Scientist: The target is very short patch repair endonuclease from Bacteroidota, possibly one domain of it.

Target sequence: MDNLTPEQRRKNMQAIKSTATKDEVRIAKALWQLGYRYRKNNKKVFGKPDLTFAKYKIAIFIDSEFFHGKDWDLNQERIKSNREYWIPKIERNRKRDAEVNAYLISEEWKVIRFWSKEIQKELDTCLLKVQSEIEFSKSKSEGK

Starting binder: SETEALRRRFEELFERVQSLPPSERRRAEQRLVDFMAEALIEVQERDGNRGARPMAKVAARLIREFYQ

Structure prediction before any mutation:
């Protein structure tokens, strides 16, 4: 529901960021406990991935479904209030996400984007995806 | 090659989007961005990062131009 005042809108934005931070921490902690080492919030990589494995050139983003427009054709219609604010903002985020993905792929990074709810509900599957990409990267380098 | 054909298709569609009336451009831009993103994922999975790189360079450039 988005019939909020400007102040309430700022608070909602902060809450969305805080939830994404909790999910980022959850997967980061699990990876660390499994023995993986990464950089968090790497500003040196285009798009500032939430987690990076520089050795394997893997960039990981944790995206909230609302802010990044999951199922956008459907969910755009579900925004009932402040559409002039939200629709352009979410579309800008979607374009930015696609630009970041394309740029990183062009620099030979593997880009992984997890939805926040995937982290919340299917963490083990997310971990397996990251592990699989690390093992694939290792197998490509073993030709020497 | 299929990669070169798809690369040309990205550029053709970009030009068509840019020629649309402003009222139609927003939706067409989103559709093209989604198409390029999906195509890059498929090429990356099939041919790896090296195979996807030429397409990714074009897509990154074209998407950036929508912000200009």
């Amino acid at each position: 529901m988005d019939n909020l005042t400007p102040e309430q809108r700022r608070k909602n934005m902060q809450a969305i960021k805080s939830t994404a931070t909790k999910d980022e921490v959850r997967i980061a902690k699990a990876l660390w406990q499994l023995g993986y080492r990464y950089r968090k919030n790497n500003k040196k990589v285009f798009g500032k991935p939430d987690l990076t494995f520089a050795k394997y050139k893997i960039a990981i983003f944790i995206d909230s479904e609302f802010f990044h427009g999951k199922d956008w054709d459907l969910n755009q219609e579900r925004i009932k209030s402040n559409r002039e604010y939200w629709i352009p903002k979410i579309e800008r985020n979607r374009k930015r996400d696609a630009e970041v993905n394309a740029y990183l792929i062009s620099e030979e990074w593997k880009v992984i984007r997890f939805w926040s709810k995937e982290i919340q509900k299917e963490l083990d599957t997310c971990l397996l995806k990251v592990q699989s990409e690390i093992e694939f990267s290792k197998s490509k380098s073993e030709g020497k | 090659s299929e990669t070169e054909a798809l690369r040309r298709r990205f550029e053709e569609l970009f030009e068509r989007v840019q020629s649309l009336p402003p009222s139609e451009r927003r939706r067409a831009e989103q559709r093209l961005v989604d198409f390029m993103a999906e195509a890059l994922i498929e090429v990356q999975e099939r041919d790896g990062n090296r195979g996807a790189r030429p397409m990714a360079k074009v897509a990154a450039r074209l998407i950036r131009e929508f912000y200009q």

Colleague: All structures and binding outcomes here are computed predictions, and none comes from an assay.

Scientist: The first round is p.Asp34Arg. In the binder's second helix, Asp34 forms a salt bridge with the target's Arg94. Would the complex be more or less stable?

Colleague: Far less stable, as predicted, with no reliable binding position. The substitution puts a positive charge opposite Arg94, probably turning attraction into repulsion. The starting binder remains the parent sequence.

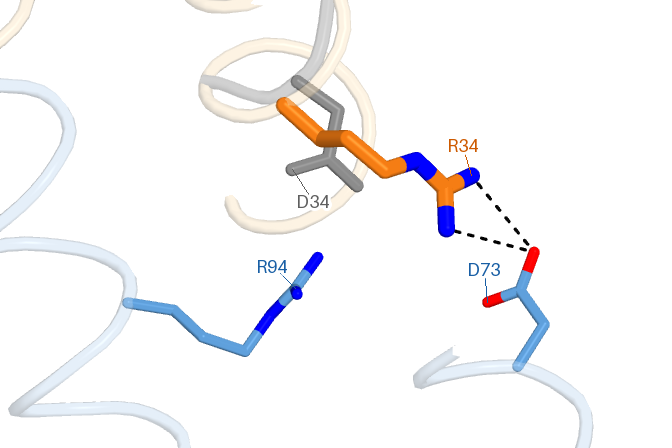
p.Asp34Arg beside target Asp73 and Arg94, with the old side chain gray, the new one orange and target residues blue. Each close-up shows one of several predicted models, with close polar atoms joined by dashes; only those that persist from model to model count as bonds in the text.

Scientist: Next come p.Arg26Phe and p.Ala52Pro. Binder Arg26 pairs with target Glu91, while Ala52, in the third helix, grazes target Ile105. Should this variant bind worse than the parent sequence?

Colleague: Yes, it is predicted to bind far worse, and its placement is uncertain. Phenylalanine cannot make the salt bridge, and proline tends to disrupt helices. Either could be responsible, and neither is kept.

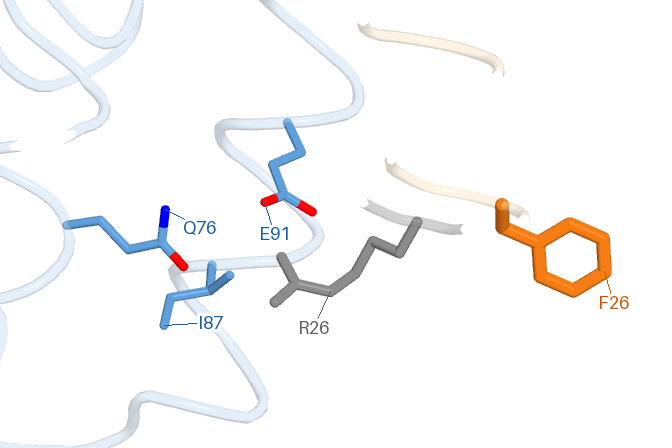
p.Arg26Phe overlaid on the parent's pose, with target Gln76, Ile87 and Glu91.

Scientist: Take p.Ala56Met with p.Tyr67Gln, both in the third helix. Ala56 rests against target Ile105 and Ser106. Tyr67 lies along target Lys95 and Arg96 and hydrogen-bonds to their backbone. How does predicted affinity change?

Colleague: It falls steeply, with no dependable pose, so both are dropped. Methionine may crowd a tight spot, and glutamine gives up the aromatic ring, but this round cannot separate those effects.

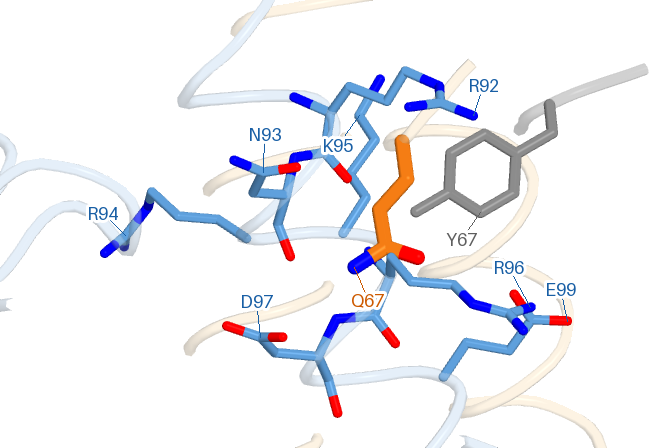
p.Tyr67Gln overlaid on the parent's pose, with target residues including Lys95, Arg96 and Glu99.

Scientist: In the second helix, Glu29 and Asp34 form salt bridges with target Lys95 and Arg94, respectively. Plainly, do p.Glu29Leu and p.Asp34Leu together help or harm?

Colleague: They harm predicted binding and leave the pose in doubt. Leucine offers neither charge nor hydrogen bonds, so two basic target residues probably lose their partners. The parent sequence stays.

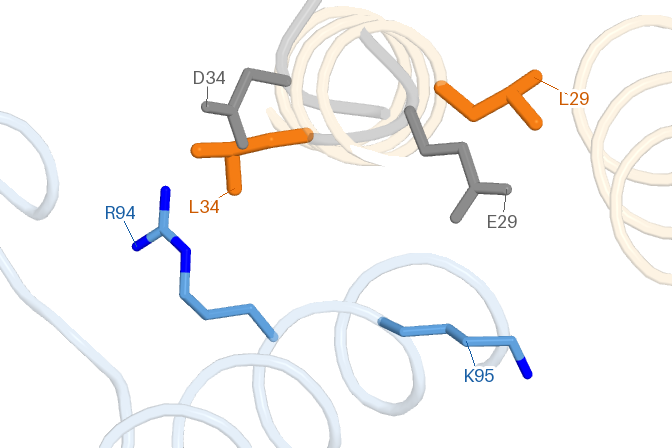
p.Glu29Leu and p.Asp34Leu with target Arg94 and Lys95.

Scientist: Now p.Ala56Asn alone, replacing the methyl group against target Ile105 and Ser106. True or false: it would outperform the parent sequence.

Colleague: False. It is predicted to underperform badly, without settling into a credible pose, and is discarded. Asparagine is larger and polar, and there may be too little room for it where the helices meet.

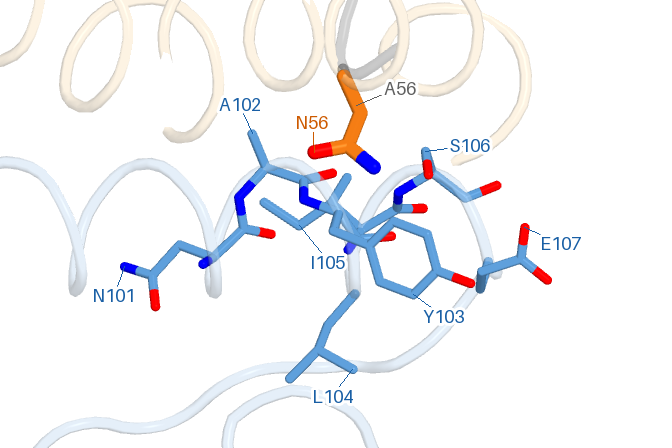
p.Ala56Asn overlaid on the parent's pose, with the target stretch from Asn101 to Glu107.

Scientist: At that same contact with Ile105 and Ser106, does p.Ala56Gly strengthen the binder's hold?

Colleague: Yes, predicted binding strengthens, and this becomes the parent sequence. Gly56 only skims target Ala102, Tyr103, Ile105 and Ser106. Elsewhere, binder Leu40 reaches Ile105, Arg53 settles against target Glu108, and Gln44 takes over from Asn49 in hydrogen-bonding to the backbone of target Trp109. Glycine usually costs helix stability, but here the extra room may let its neighbors fit better.

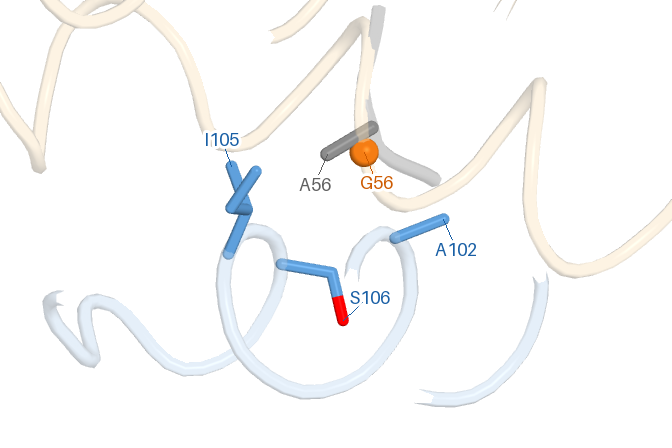
p.Ala56Gly with target Ala102, Ile105 and Ser106.

Scientist: Ile63, in the third helix, sits against target Ala98 and Glu99. With p.Ile63Val, would the complex be more or less stable?

Colleague: Much less stable in the prediction, with no trustworthy arrangement. Valine is just one carbon shorter, which suggests that isoleucine's full reach is needed to cover this patch. Ile63 stays.

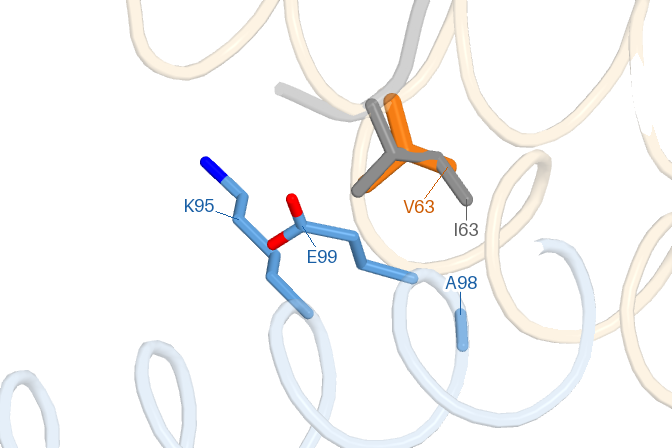
p.Ile63Val with target Lys95, Ala98 and Glu99.

Scientist: About a turn away, binder Ala60 touches target Ala102 and Tyr103. Should p.Ala60Leu bind worse than the parent sequence?

Colleague: No, it is expected to bind better, and it is carried forward. Leu60 meets the same two residues, probably burying more nonpolar surface against them. Binder Arg64 also comes to lie against target Glu99, although Val33 loses touch with target Lys95.

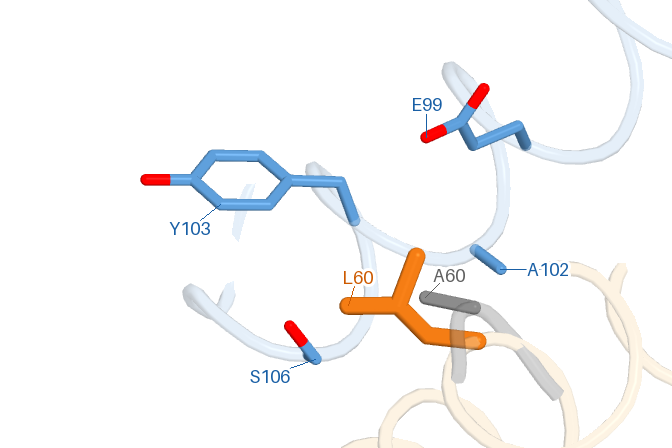
p.Ala60Leu with target Glu99, Ala102, Tyr103 and Ser106.

Scientist: Binder Lys57 leans on target Ser106, and Arg64 lies against target Glu99 in a salt bridge. Describe the change in predicted affinity from p.Lys57Arg with p.Arg64His.

Colleague: Predicted affinity falls, so neither is kept. Arg57 still touches Ser106. His64 stays against Glu99, but with a hydrogen bond in place of the salt bridge. Histidine is shorter and mostly uncharged, making it the likelier cause, though neither substitution is tested alone.

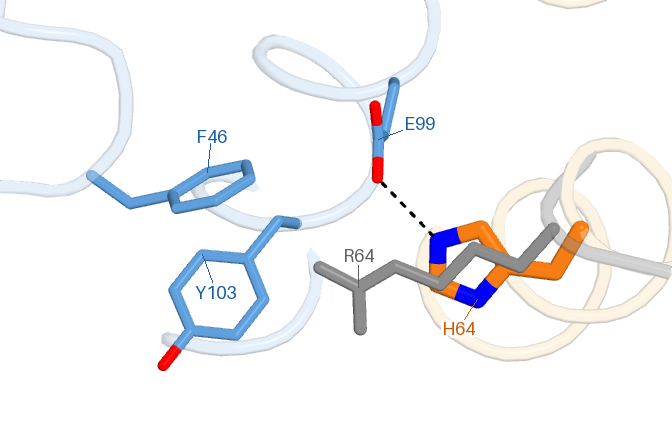
p.Arg64His with target Phe46, Glu99 and Tyr103.

Scientist: Next are p.Asp34Thr and p.Gly56Ala. Asp34 pairs with target Arg94, and Gly56 brushes target Ala102, Ile105 and Ser106. Do they help or harm?

Colleague: Neither, really: predicted binding is about level, and the parent sequence stands. Thr34 hydrogen-bonds to Arg94, so a neutral polar partner appears to suffice. Ala56 sits against all three of its target neighbors. Other changes may offset each other: binder Arg27 gains a salt bridge with target Glu77, for example, while Leu40 leaves Ile105.

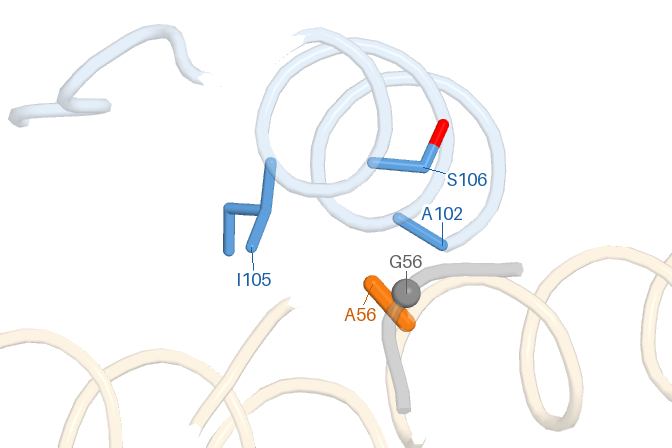
p.Gly56Ala with target Ala102, Ile105 and Ser106.

Scientist: Now p.Asp34Thr, again at the Arg94 salt bridge, comes with p.Asn49Val. Asn49, early in the third helix, touches target Glu108 and Lys110 and hydrogen-bonds to the Glu108 backbone. True or false: this would outperform the parent sequence.

Colleague: True, by prediction, and both substitutions enter the parent sequence. Thr34 hydrogen-bonds to Arg94. Val49 gives up the backbone bond but stays against Glu108 and Lys110, whose carbon stretches may suit a nonpolar neighbor. Binder Gln30 gains hydrogen bonds to Arg94 and the backbone of target Glu91, and Arg26 nestles against Glu91. Neither substitution can take sole credit.

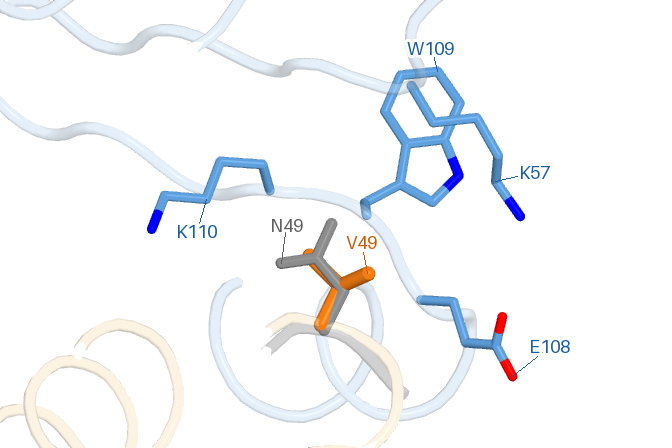
p.Asn49Val with target Lys57, Glu108, Trp109 and Lys110.

Scientist: Ala28, in the second helix, has no lasting target contact, and Gly56 lightly meets target Ala102, Ile105 and Ser106. Do p.Ala28Gly and p.Gly56Ala strengthen the hold?

Colleague: No, predicted binding stays roughly where it was, and neither is adopted. Gly28 likewise makes no lasting contact, and Ala56 fits against those three residues. Binder Val49 picks up target Trp109 while Tyr67 slips off target Glu99, perhaps an even trade.

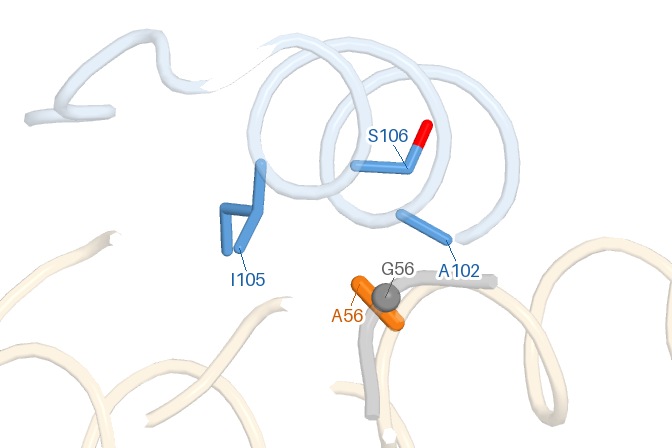
p.Gly56Ala against target Ala102, Ile105 and Ser106.

Scientist: Gln44, late in the second helix, touches target Ile105 and Lys110 and now hydrogen-bonds to the backbone of target Val111. Would p.Gln44Tyr make the complex more or less stable?

Colleague: Far less stable, as modelled, so Gln44 stays. Tyr44 keeps Lys110 and hydrogen-bonds to target Glu133, but loses Ile105 and the backbone bond. Binder Val33, Ala37 and Ile41 also part from target Lys95, Ala98 and Val111, respectively. The bulky ring may lever the helix away, which a new hydrogen bond from binder Tyr67 to target Glu99 does not make up for.

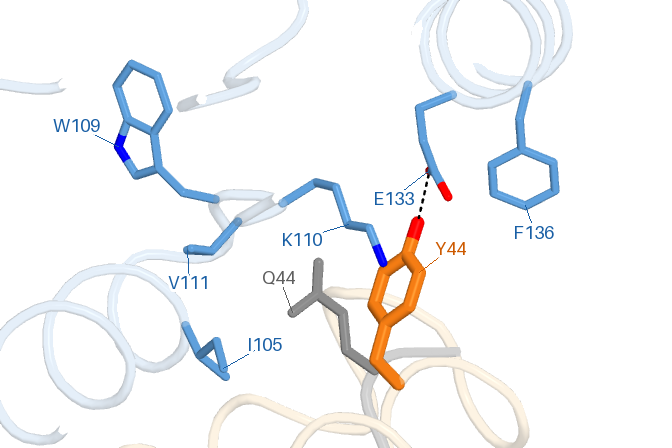
p.Gln44Tyr with target residues including Ile105, Lys110, Val111 and Glu133.

Scientist: Consider p.Gly56Ala alone, where glycine just grazes target Ala102, Ile105 and Ser106. Should it bind worse than the parent sequence?

Colleague: No, about the same by prediction, and Gly56 is retained. Ala56 contacts all three, and binder Val49 gains Ile105 and target Trp109, while Arg50 comes near the like-charged target Lys140. Glycine's earlier advantage seems to depend on the surrounding sequence, and the contacts do not show why.

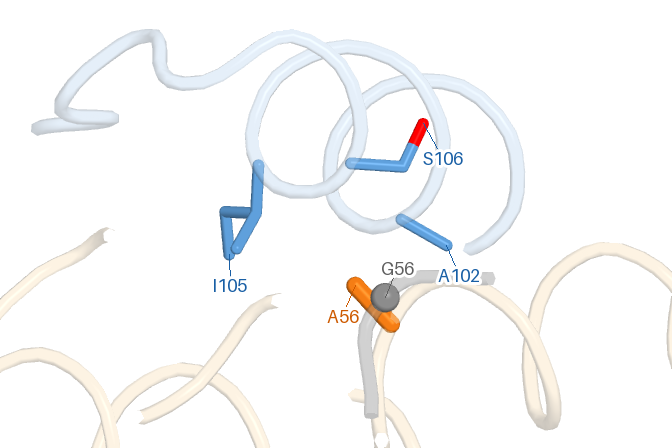
p.Gly56Ala facing target Ala102, Ile105 and Ser106.

Scientist: Binder Tyr67 lies against target Lys95 and Glu99 and hydrogen-bonds to the backbone of Lys95 and Arg96. What does p.Tyr67Ser do to predicted affinity?

Colleague: Predicted affinity holds steady, and the parent sequence is unchanged. Ser67 loses the hydrogen bonds and only brushes Lys95. The contacts do not explain so little cost, but the ring appears dispensable in this sequence.

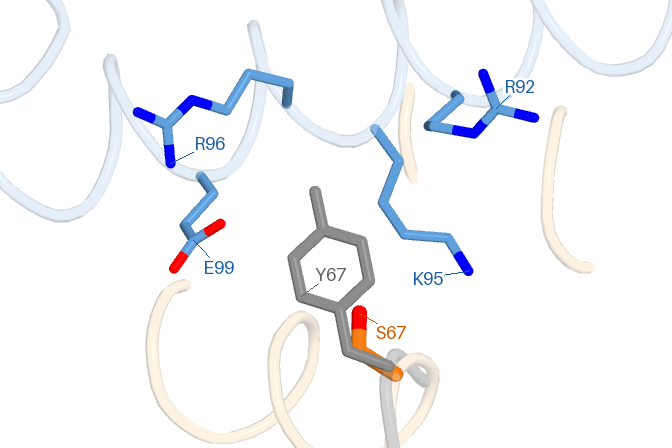
p.Tyr67Ser with target Arg92, Lys95, Arg96 and Glu99.

Scientist: Take p.Ala52Ile with p.Tyr67Trp. Ala52 skims target Ile105, and Tyr67 has those same contacts with Lys95, Arg96 and Glu99. Do they help or harm?

Colleague: They greatly harm predicted binding, leaving no convincing pose, and both are dropped. Each adds bulk, so crowding at either site is plausible. Both variants that change Ala52 fare badly, but each carries another substitution.

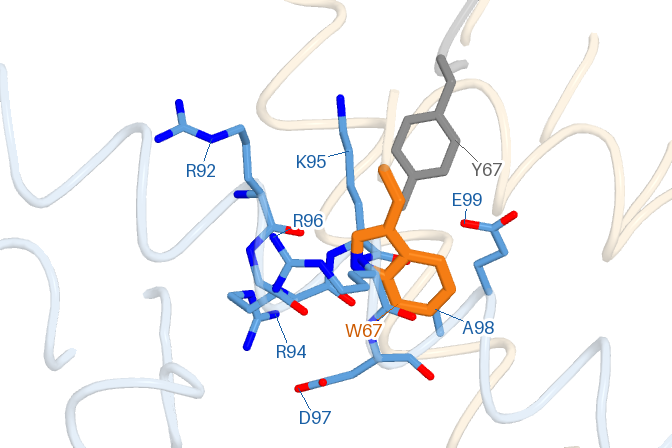
p.Tyr67Trp overlaid on the parent's pose, with the target stretch from Arg92 to Glu99.

Scientist: Which design comes out best overall?

Colleague: The one carrying p.Asp34Thr, p.Asn49Val, p.Ala56Gly and p.Ala60Leu. It is predicted to bind far better than the starting binder, with a confidently modelled interface.

Final binder: SETEALRRRFEELFERVQSLPPSERRRAEQRLVTFMAEALIEVQERDGVRGARPMGKVALRLIREFYQ

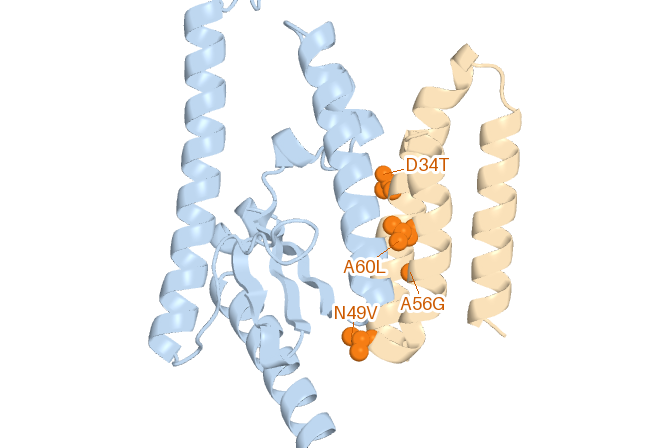
The whole final complex, with the target pale blue, the binder pale orange and side chains that differ from the start as orange spheres.

Scientist: So what does this target want from a binder?

Colleague: The predictions favor two helices lying along the target's helical stretch from Glu91 to Ser106, with side chains sized to fit. The binder does well with leucine at 60 against Ala102 and Tyr103, isoleucine at 63 against Ala98 and Glu99, and glycine or alanine at 56. Binder Gln44 anchors to the backbone of target Val111, and Val49, adopted together with Thr34, covers target Glu108 and Lys110.

Around that core, the favored designs complement the target's charges. Binder Arg26 pairs with Glu91, Glu29 with Lys95 and Arg64 with Glu99, though each is changed only alongside another substitution. Opposite target Arg94, position 34 accepts aspartate or threonine. Position 67 tolerates serine as well as tyrosine.

The predictions argue against arginine at 34, asparagine at 56, valine at 63 and tyrosine at 44. Less certainly, since the evidence comes from paired substitutions, they discourage replacing salt bridges with nonpolar residues, putting proline at 52, or adding bulk at 52 or 67.